Antibody mutations against a conjugal transfer protein

The target is a conjugal transfer protein from Ligilactobacillus aviarius: MLNNQSRKKGGYSLECTQKYVNPTGIFTYCGVMPEPVREYVDGKYTDRILANKVYVMQDTPDSKQNPICVKVLQPNLQELQFGQKLTFDNLLACEFFSGNRKDVYFKADNLHLKEAK

The starting antibody Fv, with heavy (HC) and light (LC) chains each numbered sequentially: VH: DVQLQESGPSLVKPSQTLSLTCSVTGDSISSRAWSWIRKFPGNRLEYMGYVSYSGSTSYNPSLKSRISITRDTSKNQYYLDLNSVTTEDTATYYCANGYLEYWGQGTLVTVSA VL: DIVLTQSPATLSVTPGNSVSLSCRASQSIVFFLHWYQQKSHESPRLLIKYASKRESGIPSRFRGRGRGTRFRLSINSVETEDFGMYFCQQPMGGTTTFGGGTKLEIK

The two are predicted to dock like this:
């Protein structure tokens, strides 16, 4: 079976994403401070921010959904408030298998604050 | 790699403003969020607030009318001002990054007449 | 605010024995709970992030677990350098909060 190698090479896909979340759905910001992703050059991190990692929960009737961490490719992330609703542009996931472990990574091009109505 | 150092007075009189400086080395202050935390006698920790990468602030509601956190990116420093102090503000004050991974040594500030 | 309640307040243990420290949240914080150690005359030291992820350089005898409102920190075979204060902390919610702490002391 070569499917483990194929899974590692599958990368980000809508099919993978839909296993975990509705990619066009509404999410709630968890209040955890966004983590900047800094440029890494010649063995050192620079001051340039390339993205921000944001923790969110899918806004569904089932409150037992696990939070996800989304790497948002916005260097200058707008200010977020605890409990705020938001959506993502091009939310995608990929799976990474290492032995018995499965890690899931999420990325998006942008996030947008949803109106409070 | 990242180092933080608190500085300021160790004694402040009631009703005055407590002013502290955190000096950061090993990283640019504009690339991270930075926090102030205090520990009271009896080992209770209280998160006071932070200044973000963009300069925006967030404060503990219990302190919101009295607290100000500012920064000077050219000096690589950020500051705590706590107005109208009382003896209940006696504590060890720590600076730390926003994720509370790197902490300064702490500085004891006593509020006493 | 999310209240974190740590128990017991003090835990006396003979080196070599194992202990478990409790942290309870007033509402679900999912897995957003961190553990810190603070020894006398030192700054707090981050041990565990996100309920169970040990920080670099933290010995494997420290193990975190829990989800929702109930969390535990286990220390297998306590060593003399482990004595001190332990705090849980949640970064979720409107304001970051800490538990009241557990003092781990020699029996």

However plausible they seem, the structures and binding effects below are predicted, not measured.

1. Q: Would the HC S28R/LC F32Y variant outcompete the parent, here the starting design, for the target? A: No, it is predicted to lose badly. In the parent, LC F32 in CDR-L1 nestles against target C30, V32, Y55 and P67, while HC S28 grazes target D47. An added hydroxyl may suit that nonpolar patch poorly, but the variant cannot be placed reliably and either mutation could be responsible.

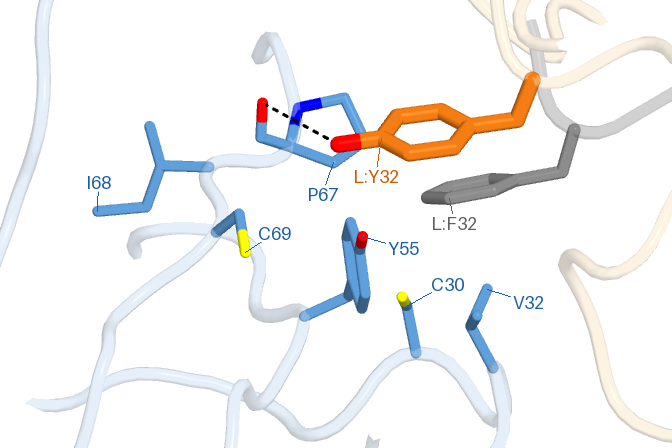
LC F32Y, with the old side chain gray, the new one orange, and target residues including C30, V32, Y55 and P67 blue. Only one of the repeated predictions is pictured each time, with dashes for its possible hydrogen bonds; a bond that most other predictions lack is treated as absent in the text.

2. Q: What does HC D27L/G98L do to affinity? A: It sharply lowers predicted affinity. Leucine cannot keep the salt bridge from HC D27 in CDR-H1 to target R38, and may crowd CDR-H3 where HC G98 brushes target M33. Without a dependable pose, both explanations are inferences.

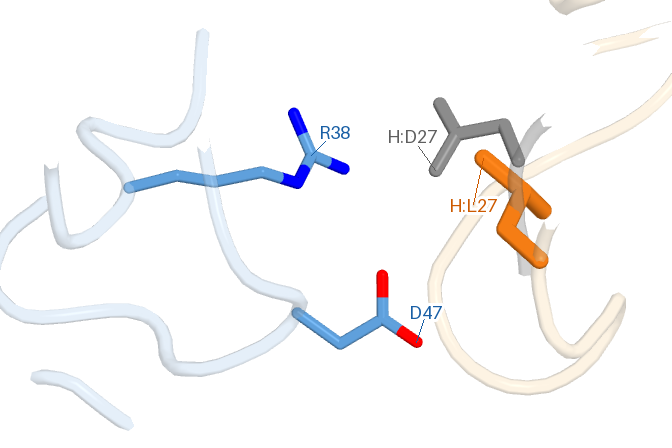
HC D27L beside target R38 and D47.

3. Q: Is HC S28G/HC Y99F/LC P91G worse at binding than the parent? A: No, it is predicted to be equivalent, and the parent stays. HC F99 still lies against target M33 and E35 but loses tyrosine's hydrogen bonds to the target backbone. Both glycines retain faint contacts. Those bonds may be dispensable, or offset by new packing between HC Y53 and target N52.

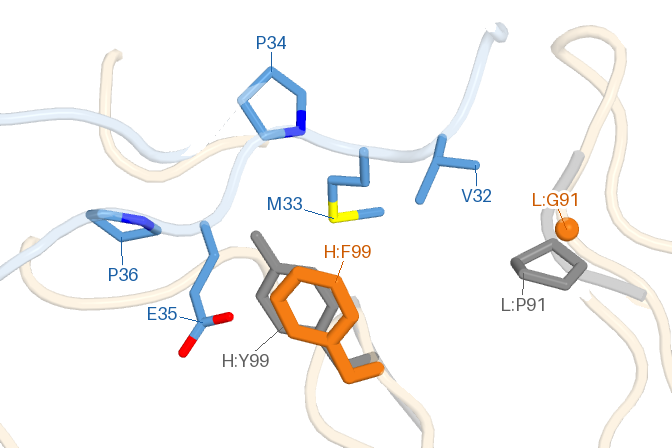
HC Y99F/LC P91G with target V32 through P36.

4. Q: With LC F32M, does the binder become less sticky toward the target? A: Yes, it is predicted to be far less sticky. No trustworthy pose emerges, but this lone mutation suggests that a flexible hydrophobic chain cannot replace the flat ring against target C30, V32, Y55 and P67.

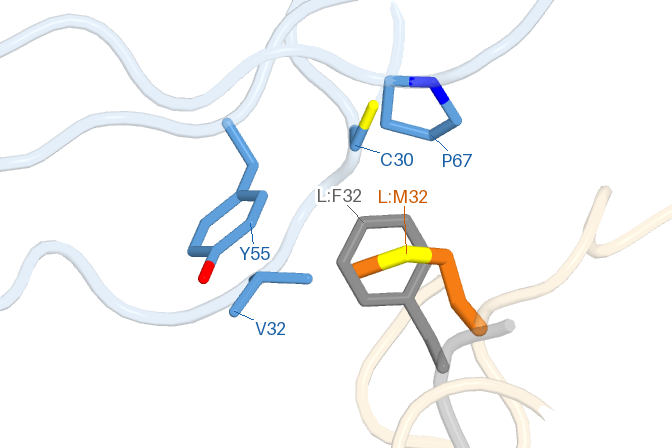
LC F32M among target C30, V32, Y55 and P67.

5. Q: How does LC M92Y/G94N affect affinity? A: Predicted affinity decreases. In the parent's CDR-L3, M92 rests on target C30 and G94 skims target F82. Larger, more polar residues may fit poorly here, though the variant's placement is too uncertain to tell.

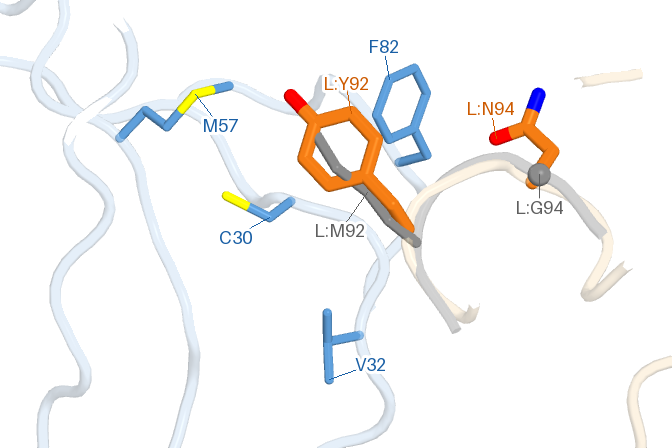
LC M92Y/G94N near target C30, V32, M57 and F82.

6. Q: Does HC S56L/G98Q damage binding? A: It does; predicted binding suffers. The parent's HC S56 and G98 only brush target E79 and M33, respectively, and the variant has no reliable pose, so contacts explain little. CDR-H3 may need glycine's small size or flexibility.

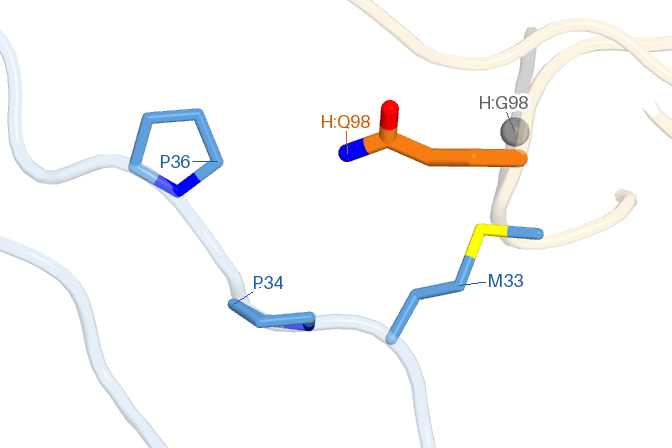
HC G98Q near target M33, P34 and P36.

7. Q: Would LC F32W/Y50V/G93M outcompete the parent? A: No, it is expected to lose by a wide margin. The mutations enlarge the ring beside target V32 and P67, remove a CDR-L2 ring from target Y55, and add bulk near target C30. Any of these could spoil the fit, and the new contacts are unresolved.

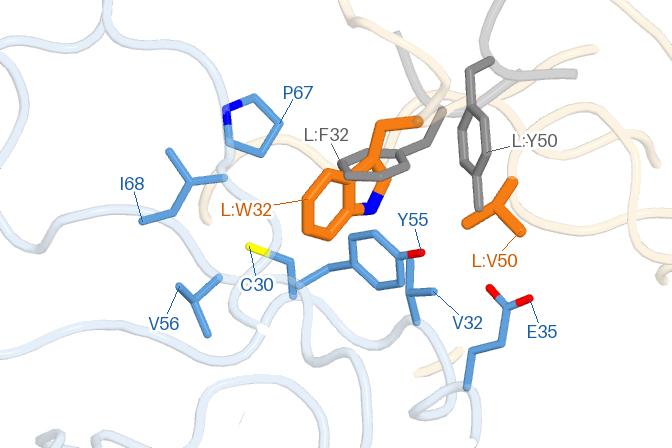
LC F32W/Y50V with target C30, V32, E35, Y55 and P67.

8. Q: What does HC D27L/S31E/G98V do to affinity? A: It greatly lowers predicted affinity. As in variant 2, the salt bridge to target R38 and the CDR-H3 glycine go together, so their effects cannot be separated. HC E31 might also repel target D47, but no credible pose confirms this.

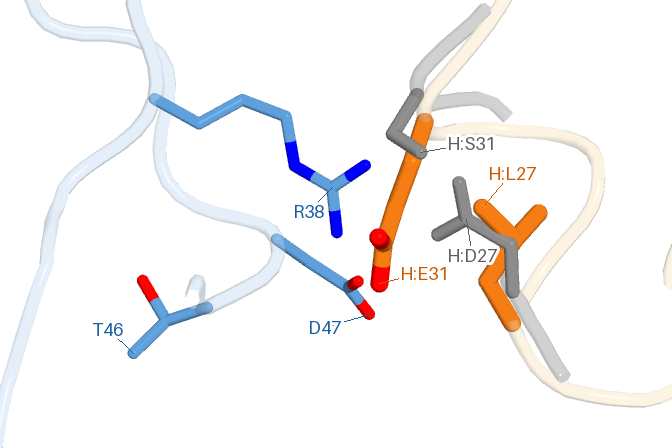
HC S31E/D27L laid onto the parent's pose, with target R38, T46 and D47.

9. Q: Is HC S28T/S56R worse at binding than the parent? A: No, it is modelled as equivalent, and is not kept. HC T28 grazes target D47 as serine did, while HC R56 in CDR-H2 gains a salt bridge to target E79. The cost of stripping water from those charges may cancel the gain.

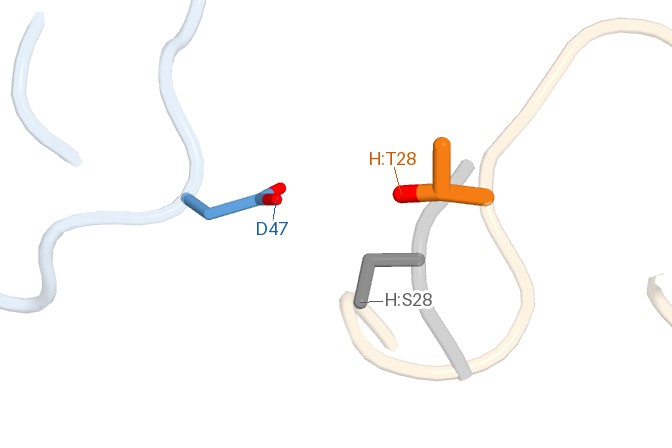
HC S28T beside target D47.

10. Q: With HC R32P, does the binder become less sticky? A: No, it is predicted to be about as sticky, so the parent stays. Proline removes a CDR-H1 positive charge near target R38 and just reaches target M33. Any relief may be offset as HC Y53 leaves target P36 and HC Y99 loses its hydrogen bond to the target E35 backbone.

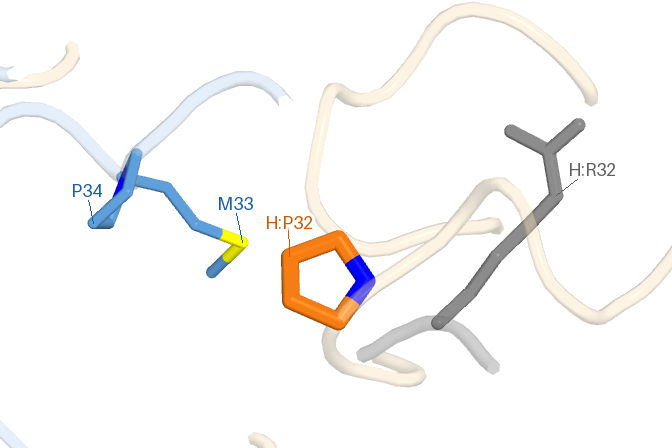
HC R32P near target M33 and P34, with the parent laid onto the new pose.

11. Q: How does LC V30Y/F31Y affect affinity? A: Predicted affinity increases, and this variant becomes the parent. Both CDR-L1 positions keep their contact with target P67. LC Y30 now also reaches target M57, while LC Y31 meets target Y55 and hydrogen bonds to the target P67 backbone. Broader aromatic coverage and a polar anchor probably help, though neither mutation is tested alone.

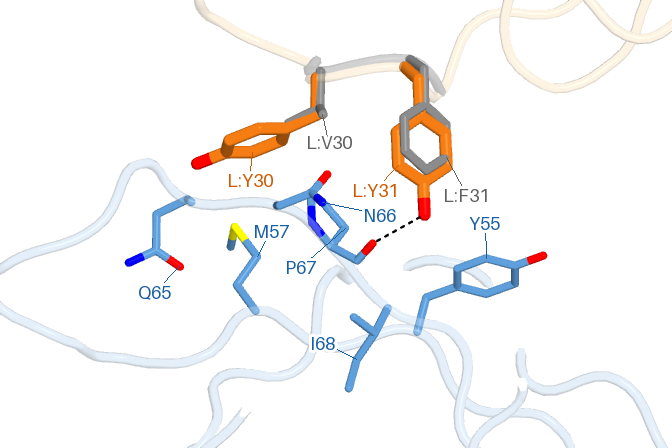
LC V30Y/F31Y with target Y55, M57 and P67.

12. Q: Does HC Y99W/LC Y31D/LC G93R damage binding? A: It does; modelled binding suffers, and the parent stays. LC D31 loses tyrosine's hold on target Y55 and P67. HC W99 lies against target V32, M33 and E35 without tyrosine's hydrogen bonds, and LC R93 trades a backbone hydrogen bond with target C30 for contact with target F82. All three losses may contribute.

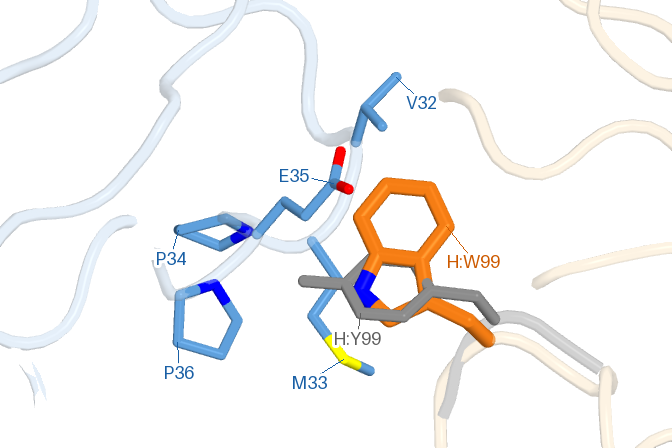
HC Y99W along target V32 through P36.

13. Q: Would HC D27Y/HC E101Q/LC Y50M outcompete the parent? A: Yes, it is predicted to, and it becomes the parent. HC Y27 leans on target R38, giving up a salt bridge but perhaps easing repulsion from target D47. LC M50 stays against target Y55 without the former hydrogen bond, and HC position 101 makes no lasting contact either way. Elsewhere, HC R32 meets target P36 and HC Y53 hydrogen bonds to the target L77 backbone. No single mutation can be credited.

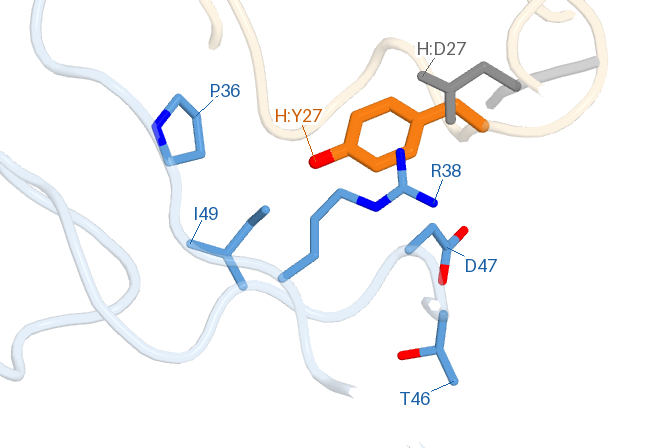
HC D27Y with target R38, T46 and D47.

14. Q: What does HC R32E do to affinity? A: It raises predicted affinity and is carried forward. Glutamate keeps the contact with target P36 and turns a like-charge pairing with target R38 into a salt bridge. HC S31 also gains a hydrogen bond to that arginine, although LC M92 leaves target F82. Since proline was neutral in an earlier parent, supplying the opposite charge may matter more than simply removing the positive one.

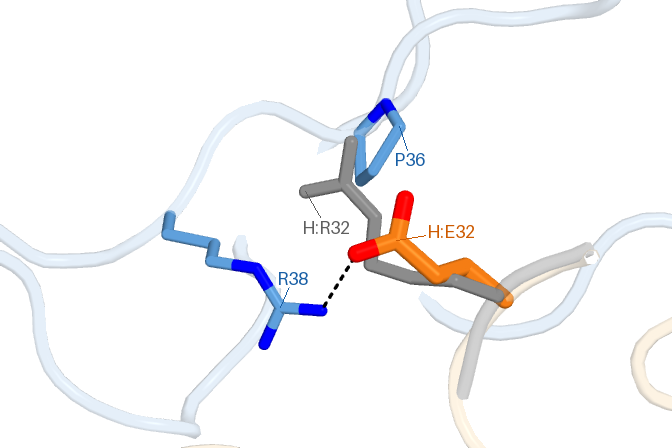
HC R32E beside target P36 and R38.

15. Q: Is HC Y27D/LC P91A worse at binding than the parent? A: Yes, it is predicted to be much worse. HC D27 regains its salt bridge to target R38 but sits near the like charge of target D47, and tyrosine's packing is gone. HC E32 loses target P36 and R38, and the HC S28 backbone loses its bond to target D47. The two binder acids may be competing for one arginine. LC A91 also loosens contact with target V32, so the blame may be shared.

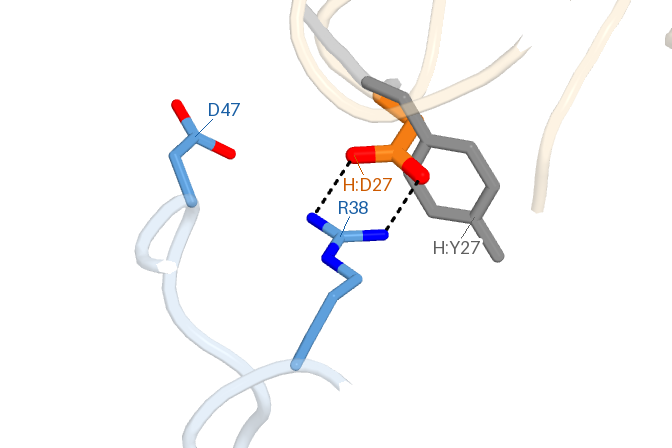
HC Y27D near target R38 and D47, with the parent laid onto the new pose.

The best design is variant 14, predicted to bind far better than the start, with HC D27Y/R32E/E101Q and LC V30Y/F31Y/Y50M: VH: DVQLQESGPSLVKPSQTLSLTCSVTGYSISSEAWSWIRKFPGNRLEYMGYVSYSGSTSYNPSLKSRISITRDTSKNQYYLDLNSVTTEDTATYYCANGYLQYWGQGTLVTVSA VL: DIVLTQSPATLSVTPGNSVSLSCRASQSIYYFLHWYQQKSHESPRLLIKMASKRESGIPSRFRGRGRGTRFRLSINSVETEDFGMYFCQQPMGGTTTFGGGTKLEIK

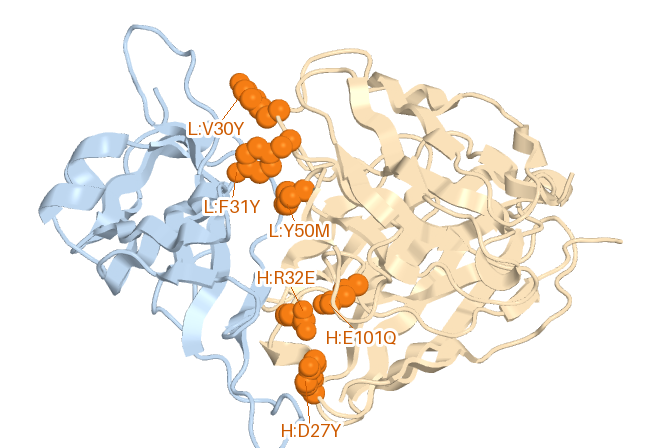
The final complex, with the target pale blue, the binder pale orange and side chains that differ from the start as orange spheres.

The predictions favor an aromatic CDR-L1 over the target surface around Y55, M57 and P67, with tyrosines at LC 30 and 31 and phenylalanine at LC 32. Around target R38, they favor one acid at HC 32, a hydrogen-bonding serine at HC 31 and an uncharged ring at HC 27, next to target D47. Supporting contacts in the final model come from HC A33 and Y50 on target M33, HC Y99 on target E35 and P36, CDR-H2 hydroxyls bonding to target L77 through E79, and LC K49 pairing with target E35.

The predictions argue against replacing LC F32, placing a positive charge at HC 32, or combining HC E32 with an acid at HC 27. Larger residues at HC G98 also look unfavorable, although the warnings for HC 27 and 98 rest on variants with several mutations.